# Fitting an antibody to a phosphohexomutase surface

How does an antibody cover an exposed tyrosine and a few greasy side chains when charged residues lie all around them? Burying nonpolar surface is favorable, but taking water away from a charge is costly unless a partner replaces it. This site, on an alpha-D-phosphohexomutase alpha/beta/alpha domain-containing protein from the Patescibacteria group, poses that problem.

Target sequence: MPIYMRKDLASRKMVFKGYDIRGTYPDQINEELVEEVSRALIKKVFGKGKVVVGHDVRKSSPQLYKAVLGALKALEGVEVLEVGLMTTPMLAFLIKDTNAVGGICITASHNPKEYNGLKMIKGGEDLKVVGGKEIYELMR

Starting antibody Fv: VH: QVQLVQSGAEVKKPGASVKVSCKASGYSLDDLFIHWVRQAPGQGLEWMGYIALEFFLTKYNEKFRGKATMTSDTSASTAYMELSSLRSDDTAVYYCARQEDGELEIEYWGQGTTVTVSS VL: DIVMTQSPSTLSASVGDRVTITCKASQDIDNYAAWYQQKPGKAPKLLISDTSNLQSGVPSRFSGSGSGTEFTLTISSLQPDDFATYFCQQDDVNLSTFGQGTKLEIK

In silico complex, binder last:
């Protein structure tokens, strides 16, 4: 039987950046991580309500999108707006337009094709970017 | 490589307004957070807020909310900061600046724009 | 809000000296502190991120340390180019604050 090392949150600290989460798929950013982050966003940041979710055109984005949707839909009081293909300006616009409590875009912007990540915005009267380091500290 | 070029110095009377521009060039991506930082003569650095060009969002230091208005023209990669109802204690050098992509720390700074408010 | 308090406000030293500048945060900021150098008439220059991460092109005589609420910048052997004002910074996606600065002058 192969020896399996479970990745813990601390060993993945490097993907939690100042303004987002980013790293290589699947080694650094994977379905398990984005599920954990999605649950933490509801519990610690957004609260219950409508959540906008979309993704970019990267090869790994559909799998991560499905994982995020699955994690959010399992939570009571969360209504997921499943946008599908989405740009980052659309994320901010849709949160405001729909009065969502927050939103998530699976993307790594201009990083190499092997990268992916999460961009996260909290809804409210003033939209707030959720930093990677910020959510990491809340998940500890 | 990355350059932030600001508009020139301004001399204003109390009660006037001023709009400072900050043009970004030489960048390879649209993940820009353009920060504004002021420095009064002989004083330290004071963060005013940012505009996140990627999201078309602004965040203000509450001290400057209502005094400063931050806008952008993303097609020209240019950010603007307007100060209203100028007072003599608004005299300062105003910097635009940005972080390295994905980082919090500000690495690239414009040359600064001196705004002088005199009666 | 987080207040960053630097000490000393002014430091006189000679070429070759080892100097330490301290920055105290009003609340725990983990390791999210940065250090900047500024010369008269110039924009600030980032030296150190995340408490101890030396930026590219910054001489190795500069180092940073600390955690929680207390952070230090150390210059192991001052060079003439090091006489400047130094700022610490706490950075957060929603609010960034600078210390009041430390002017490092030639003795």
């Amino acid at each position: 039987m192969p020896i399996y090392m479970r990745k813990d949150l601390a060993s993945r600290k490097m993907v939690f950046k100042g303004y987002d989460i980013r790293g290589t798929y699947p080694d650094q950013i994977n379905e398990e991580l984005v599920e954990e982050v999605s649950r933490a966003l509801i519990k610690k940041v957004f609260g219950k309500g409508k959540v906008v979710v979309g993704h970019d055109v990267r090869k790994s984005s559909p799998q991560l999108y499905k994982a995020v949707l699955g994690a959010l839909k399992a939570l009571e009081g969360v209504e997921v707006l499943e946008v599908g293909l989405m740009t980052t300006p659309m994320l901010a616009f849709l949160i405001k337009d729909t009065n969502a409590v927050g939103g998530i875009c699976i993307t790594a912007s201009h990083n190499p094709k092997e990268y992916n990540g999460l961009k996260m915005i909290k809804g409210g009267e003033d939209l707030k970017v959720v930093g990677g380091k910020e959510i990491y500290e809340l998940m500890r | 490589q990355v350059q932030l070029v600001q508009s020139g110095a301004e001399v204003k009377k109390p009660g006037a307004s001023v709009k400072v521009s900050c043009k970004a060039s030489g960048y390879s991506l649209d993940d820009l957070f353009i920060h504004w930082v002021r420095q009064a003569p002989g004083q330290g650095l004071e963060w005013m807020g940012y505009i996140a060009l990627e999201f078309f969002l602004t965040k203000y230091n509450e001290k400057f909310r209502g005094k400063a208005t931050m806008t952008s023209d993303t097609s020209a990669s240019t950010a603007y900061m307007e100060l209203s109802s100028l007072r003599s204690d608004d005299t300062a050098v105003y910097y635009c600046a940005r972080q390295e992509d994905g980082e919090l720390e500000i690495e690239y700074w414009g040359q600064g724009t001196t705004v002088t408010v005199s009666s | 809000d987080i207040v960053m308090t630097q000490s000393p406000s002014t430091l006189s030293a000679s070429v070759g000296d080892r100097v330490t500048i301290t920055c105290k945060a009003s609340q725990d900021i983990d390791n999210y502190a940065a250090w900047y150098q500024q010369k008269p008439g110039k924009a600030p220059k980032l030296l150190i991120s995340d408490t101890s991460n030396l930026q590219s092109g910054v001489p190795s005589r500069f180092s940073g340390s600390g955690s929680g609420t207390e952070f230090t910048l150390t210059i192991s052997s001052l060079q003439p180019d090091d006489f400047a004002t130094y700022f610490c910074q706490q950075d957060d996606v929603n609010l960034s604050t600078f210390g009041q600065g430390t002017k490092l002058e030639i003795k």

Every structure and binding outcome here comes from computation, not measurement. Numbering runs sequentially along each chain, following no antibody scheme. Binder residues are marked VH or VL, and unmarked residues belong to the target. Each step edits the incumbent, the best design so far, and is compared with it.

## Around the target's Arg22 and Lys119

What is the net effect of VH Asp101→Glu / VL Val93→Pro? Essentially none is predicted, so the starting design stays. The longer acid at VH 101 still forms a salt bridge with Arg22, and the proline covers Tyr19 and Val129 as the valine does. Both edits seem to preserve the existing chemistry.

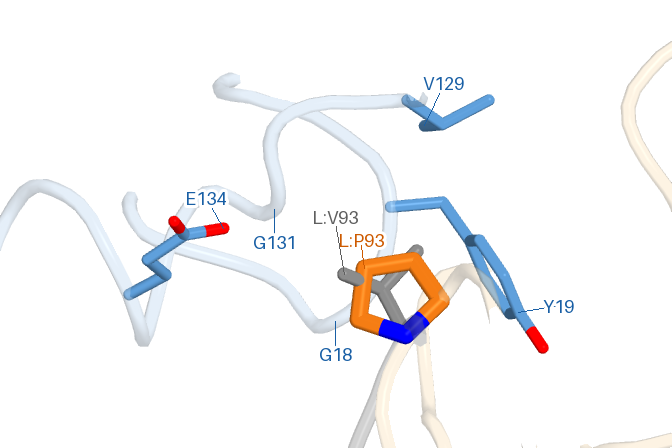
VL Val93→Pro beside Tyr19 and Val129, with the old side chain gray, the new one orange and target residues blue. These views use one predicted model apiece and draw its polar contacts as dashes; the text follows the consensus of the predictions, so the two can differ.

Does VH Phe33→Gln / VH Tyr50→Glu / VH Glu54→Tyr / VL Tyr32→Thr weaken or strengthen the association? It weakens it greatly in the prediction. Tyrosine at VH 54 gives up the glutamate's salt bridge to Lys119 and hydrogen bond to Ser109. VH 33 loses Val129, VL 32 leaves Lys133 and Glu137, and VH 50 remains marginal. Any of these losses could contribute.

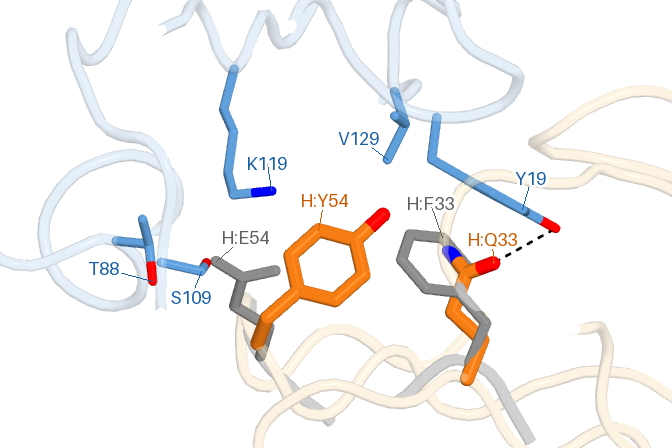
VH Glu54→Tyr / VH Phe33→Gln with Tyr19, Ser109, Lys119 and Val129.

What happens to binding with VH Leu29→Trp / VH Glu54→Met / VH Gly102→Phe / VL Asn94→Asp? It is predicted to fall sharply. The uncharged methionine rests on Pro89 instead of pairing with Lys119, and VH 102 trades its backbone bond to Gly18 for contact with Asp20 and Lys119. VL Asp94 pairs with Lys128 but approaches Glu134, while VH 29 stays off the target. The binder also shifts, which obscures individual effects.

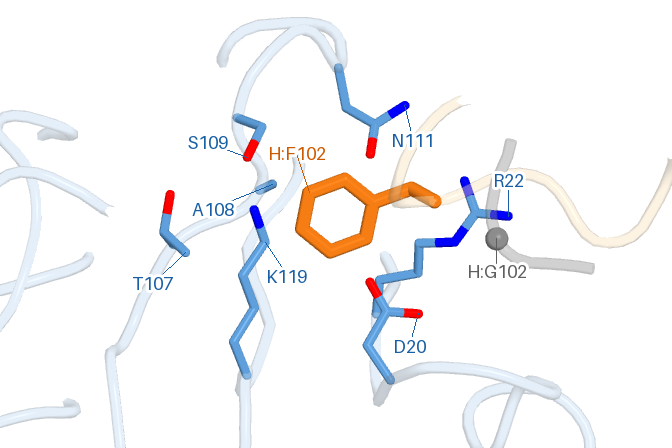
VH Gly102→Phe with Asp20, Arg22 and Lys119.

Would VH Glu54→Trp / VL Tyr32→Trp make a stronger or weaker binder? Weaker, as modelled. The larger VL ring adds Lys13 and Tyr136 to its contacts, and salt bridges appear elsewhere, but VH Trp54 only grazes Pro89. The additions apparently cannot make up for the glutamate's bonds to Lys119 and Ser109.

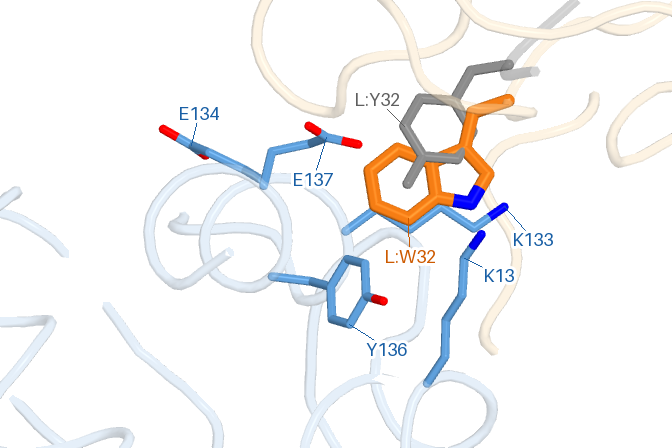
VL Tyr32→Trp among Lys13, Lys133, Tyr136 and Glu137.

Does VH Leu29→Tyr / VH Glu54→Asp / VH Leu57→Tyr / VH Gly102→Phe help or hurt? It hurts predicted binding badly. The variant cannot be placed reliably on the target, so no new contacts explain the result. Aspartate keeps the charge at VH 54 and may be too short to reach both Lys119 and Ser109, but that is conjecture.

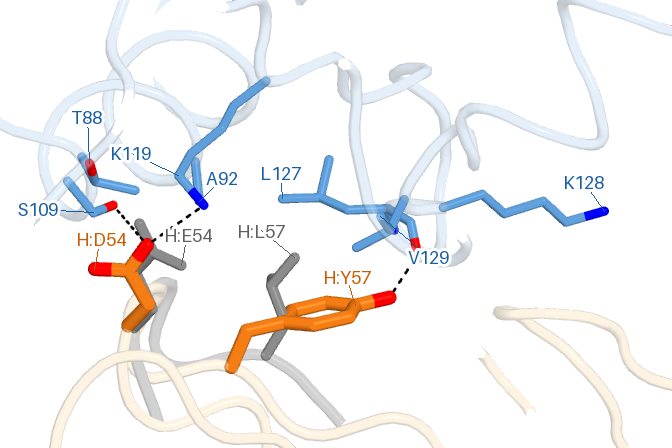
VH Glu54→Asp / VH Leu57→Tyr with Ala92, Ser109, Lys119 and Leu127.

Is VH Phe33→Arg / VH Glu54→Ile / VH Lys59→Arg / VL Asp50→Gly likely to make the binder stickier? No, it is expected to be far less sticky. Removing the acids breaks the salt bridges to Lys119 and Lys133. VH Arg33 keeps Tyr19 but loses Val129, and VH Arg59 presses against the like-charged Lys128. A more positive binder plausibly suits these lysines poorly.

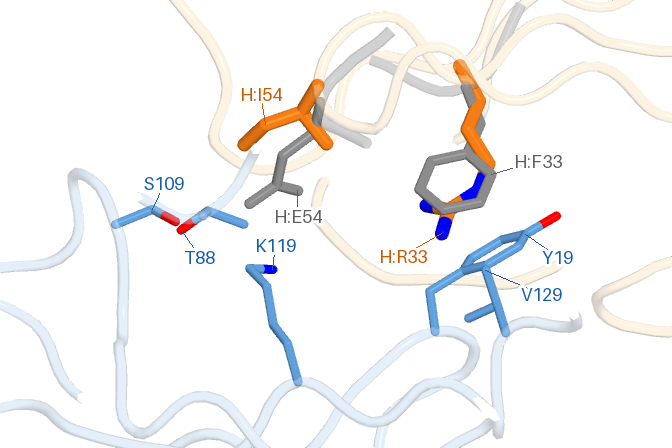
VH Glu54→Ile / VH Phe33→Arg with Tyr19, Thr88, Lys119 and Val129.

## The target's Tyr19 and the neighboring nonpolar patch

What is the net effect of VH His35→Trp / VH Glu103→Trp / VH Leu104→Tyr / VL Asn94→Ile? A net loss in predicted binding. None of the new aromatic side chains settles on the target. The hydrogen bond from VH His35 to Tyr19 disappears, as does the packing of VH Leu104 against Gly18 and Tyr19, and VH Asp101 loses Arg22. VL Ile94 gains a firmer contact with Val129, but the added bulk seems to spoil the fit around Tyr19.

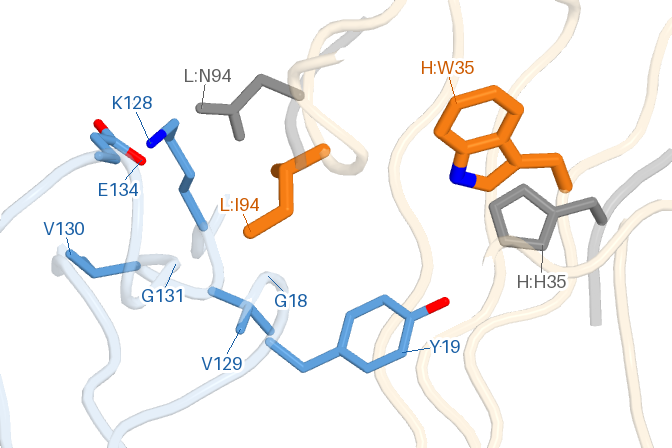
VL Asn94→Ile / VH His35→Trp near Gly18, Tyr19 and Val129.

Does VH Phe55→Leu / VL Tyr32→Asn weaken or strengthen the association? Neither, by prediction, and the incumbent stays. Leucine only brushes Thr88, Lys119, Ile121 and Val129, where phenylalanine sits snugly, and asparagine lets go of Lys133 and Glu137. Despite their contacts, neither ring appears essential.

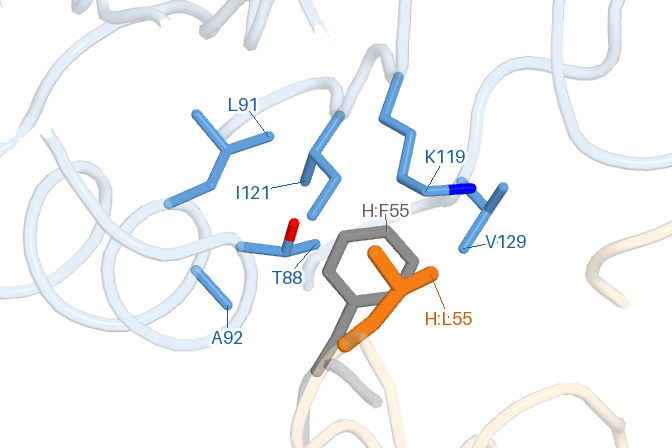
VH Phe55→Leu among Thr88, Lys119, Ile121 and Val129.

What happens to binding with VH Gly102→Phe / VL Asn94→Val? It is expected to stay put, and neither edit is kept. VH Phe102 retains the backbone bond to Gly18 and leans on Arg22. VL Val94 settles against Tyr19 and Val129, while VL Val93 loses Val129. Phenylalanine can thus be tolerated at VH 102, so it probably does not explain the earlier large losses by itself.

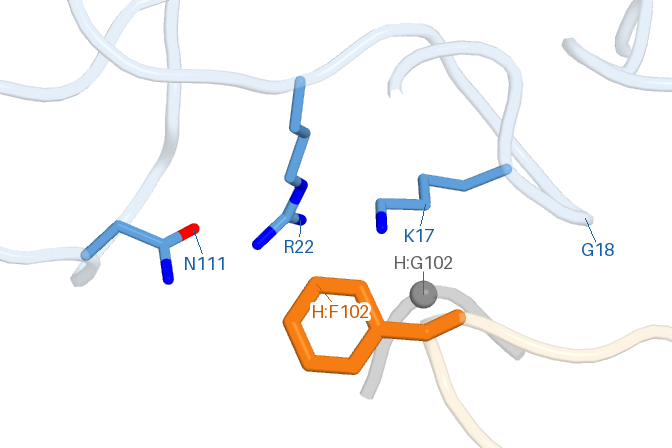
VH Gly102→Phe beside Lys17, Gly18 and Arg22.

Would VH Phe33→Pro / VH Phe55→Asp / VH Gln99→Ala / VL Tyr32→Asn give a stronger or weaker binder? A much weaker one, as computed. VH Asp55 gains a salt bridge to Lys119 and hydrogen bonds to Tyr19 and Thr88, but abandons Ile121 and Val129. Placing a charge in this partly greasy spot may cost more than those bonds return. Meanwhile VH 33 loses Val129, VH 99 loses Tyr19, VL 32 loosens from Lys133 and VH Asp101 parts from Arg22, so the cause is uncertain.

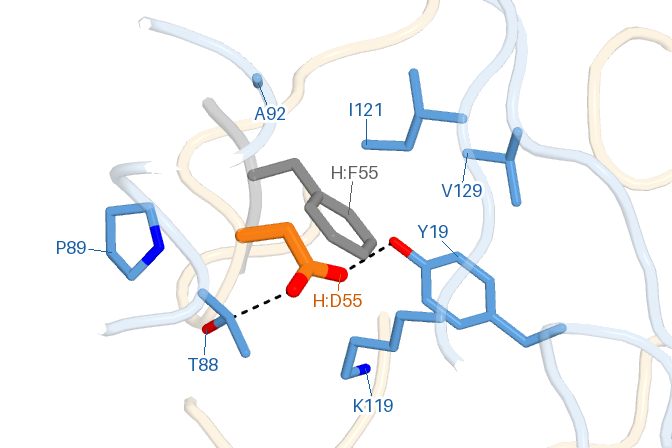
VH Phe55→Asp with Tyr19, Thr88, Lys119 and Ile121.

## The target's His110 loop and Pro89 helix

Does VH Asp31→His / VH Leu32→Tyr help or hurt? It helps predicted binding, and both edits enter the incumbent. Where the aspartate merely skims Ser109, the histidine lies against His110, and VH Asp101 gains a hydrogen bond to that same residue. Engaging His110 is a plausible explanation. VH 32 has no lasting contact before or after, though it could help by shaping its loop.

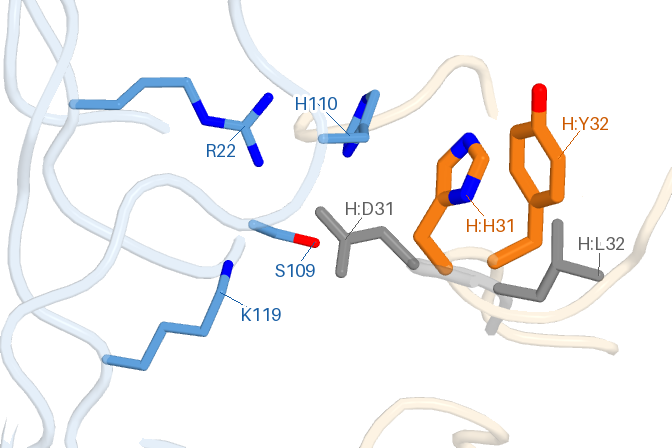
VH Asp31→His / VH Leu32→Tyr near Ser109 and His110.

Is VH Phe55→Leu / VH Phe56→Ala / VH Glu107→Ala / VL Val93→Pro likely to make the binder stickier? Yes, it is predicted to be stickier, and it becomes the incumbent. The smaller VH Leu55 and VH Ala56 still meet Lys119 and Pro89 respectively, VL Pro93 keeps Tyr19 and Val129, and VH 107 remains out of contact.

Elsewhere, VH Glu103 gains a salt bridge to Lys133, VL Tyr32 bonds to that lysine's backbone, and VL Asn94 meets Val129 as VH Phe33 leaves it. Trimming the rings may let the interface resettle. However, the leucine and proline edits each appear in earlier neutral steps, and no single edit can take the credit.

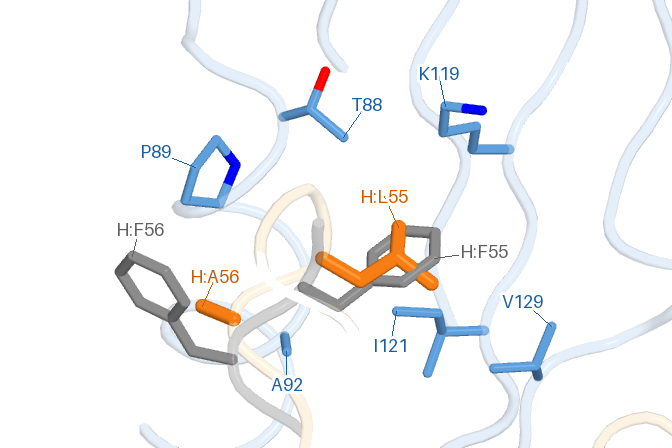
VH Phe55→Leu / VH Phe56→Ala with Thr88, Pro89 and Lys119.

## From the target's Gly18 to Leu127 and Lys133

What is the net effect of VH Phe33→Tyr / VH Leu53→Phe / VH Glu103→Arg / VH Leu104→Phe? A predicted loss against the new incumbent. The rings at VH 33 and VH 104 keep their predecessors' contacts, and VH 53 loses only a faint touch on Pro89. The charge reversal at VH 103 is the likeliest cause, since it removes salt bridges to Lys17 and Lys133.

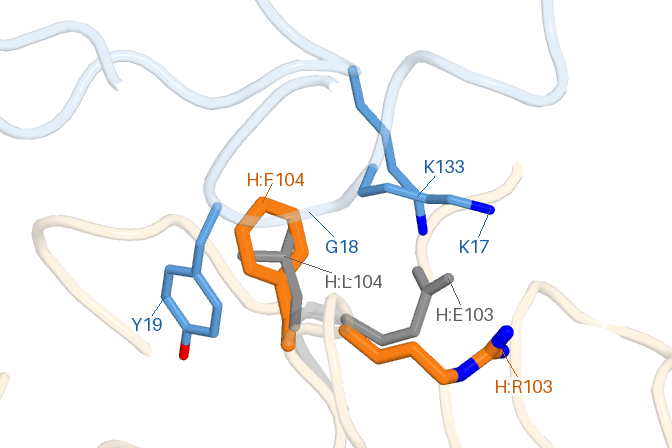
VH Leu104→Phe / VH Glu103→Arg with Lys17, Gly18, Tyr19 and Lys133.

Does VH Phe33→Val / VH Leu57→Tyr weaken or strengthen the association? It weakens it greatly, as modelled. Valine still touches Tyr19, and the tyrosine keeps Leu127 while reaching Val129. The tyrosine also bonds to the Leu127 backbone, but VH Lys59 loses its own bond there and VH Leu55 leaves Lys119. These modest exchanges do not readily explain so large a drop.

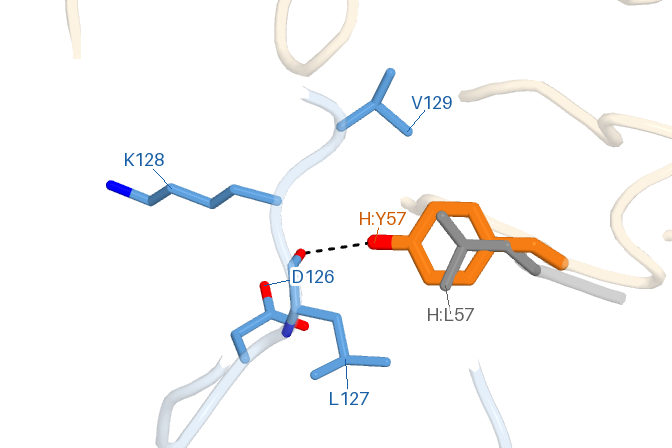
VH Leu57→Tyr beside Asp126, Leu127, Lys128 and Val129.

What happens to binding with VH Asp101→Lys / VH Leu104→Gly / VL Asp30→Leu / VL Tyr32→Leu? It is expected to go down. Lysine forfeits the aspartate's links to Arg22 and His110, and glycine replaces packing around Tyr19 with a backbone bond. The VL leucines find Glu134, Glu137 and Leu138, though VL 32 loses Lys133. Their new contacts seem too little to offset the losses.

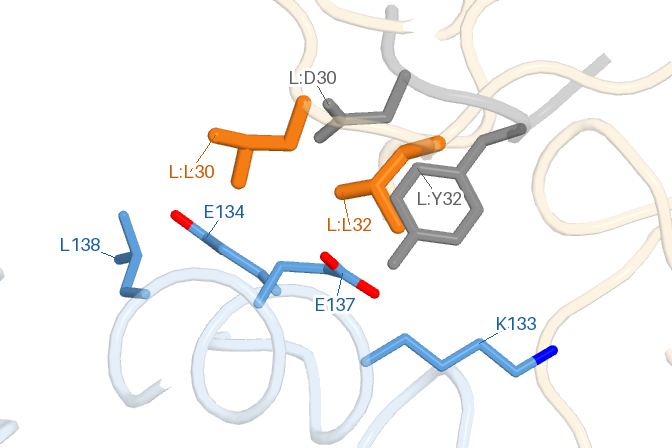
VL Tyr32→Leu / VL Asp30→Leu along Lys133, Glu134, Glu137 and Leu138.

Would VH Gly102→Leu / VL Tyr32→Arg make a stronger or weaker binder? Weaker, by prediction. VH Leu102 keeps the backbone bond to Gly18, loses the one to Tyr19 and rests on Arg22, while VH Asp101 loses Arg22 and His110. VL Arg32 drops the tyrosine's hold on Lys133, perhaps through charge repulsion. Both positions tolerate other changes earlier, so the trouble may lie in these particular side chains or in the incumbent's altered fit.

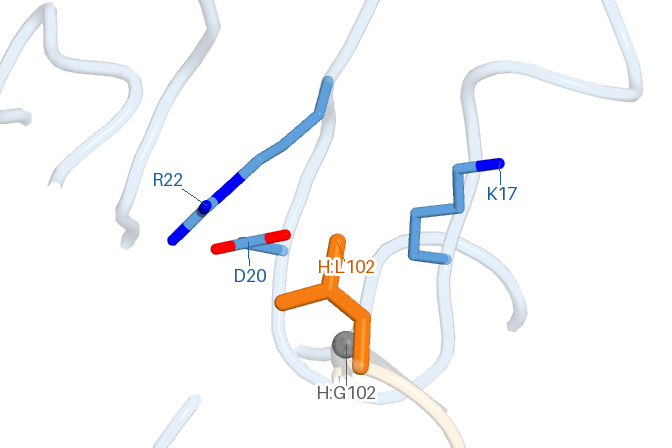
VH Gly102→Leu near Lys17, Asp20 and Arg22.

## The whole interface

The best design carries VH Asp31→His / VH Leu32→Tyr / VH Phe55→Leu / VH Phe56→Ala / VH Glu107→Ala / VL Val93→Pro. It is predicted to bind better than the start, with a confidently modelled interface.

Its sequence: VH: QVQLVQSGAEVKKPGASVKVSCKASGYSLDHYFIHWVRQAPGQGLEWMGYIALELALTKYNEKFRGKATMTSDTSASTAYMELSSLRSDDTAVYYCARQEDGELEIAYWGQGTTVTVSS VL: DIVMTQSPSTLSASVGDRVTITCKASQDIDNYAAWYQQKPGKAPKLLISDTSNLQSGVPSRFSGSGSGTEFTLTISSLQPDDFATYFCQQDDPNLSTFGQGTKLEIK

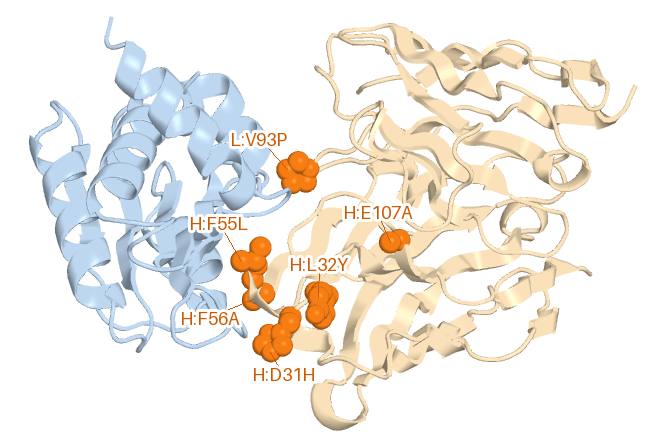
The final complex, with the target pale blue, the binder pale orange and side chains that differ from the start as orange spheres.

What does this target want from a binder? The predictions favor acids facing its basic residues: VH Glu54 at Lys119, VH Asp101 at Arg22, VH Glu103 at Lys17 and Lys133, and VL Asp50 at Lys133. They favor enclosing Tyr19 with VH Phe33, VH Gln99, VH Leu104 and a compact nonpolar residue at VL 93, while VH His35 supplies a hydrogen bond. The favored combinations also put histidine at VH 31 against His110, and modest nonpolar side chains at VH 55 to 57.

The predictions disfavor variants that remove or reverse those acids, put a charge at VH 55, or crowd Tyr19 with larger rings. Every variant that replaces VH Glu54, VH Phe33 or VH Leu104, or puts tyrosine at VH 57, fares worse, although always alongside other edits. Keeping the charge pairs and the fit around Tyr19 appears to matter more than adding contact.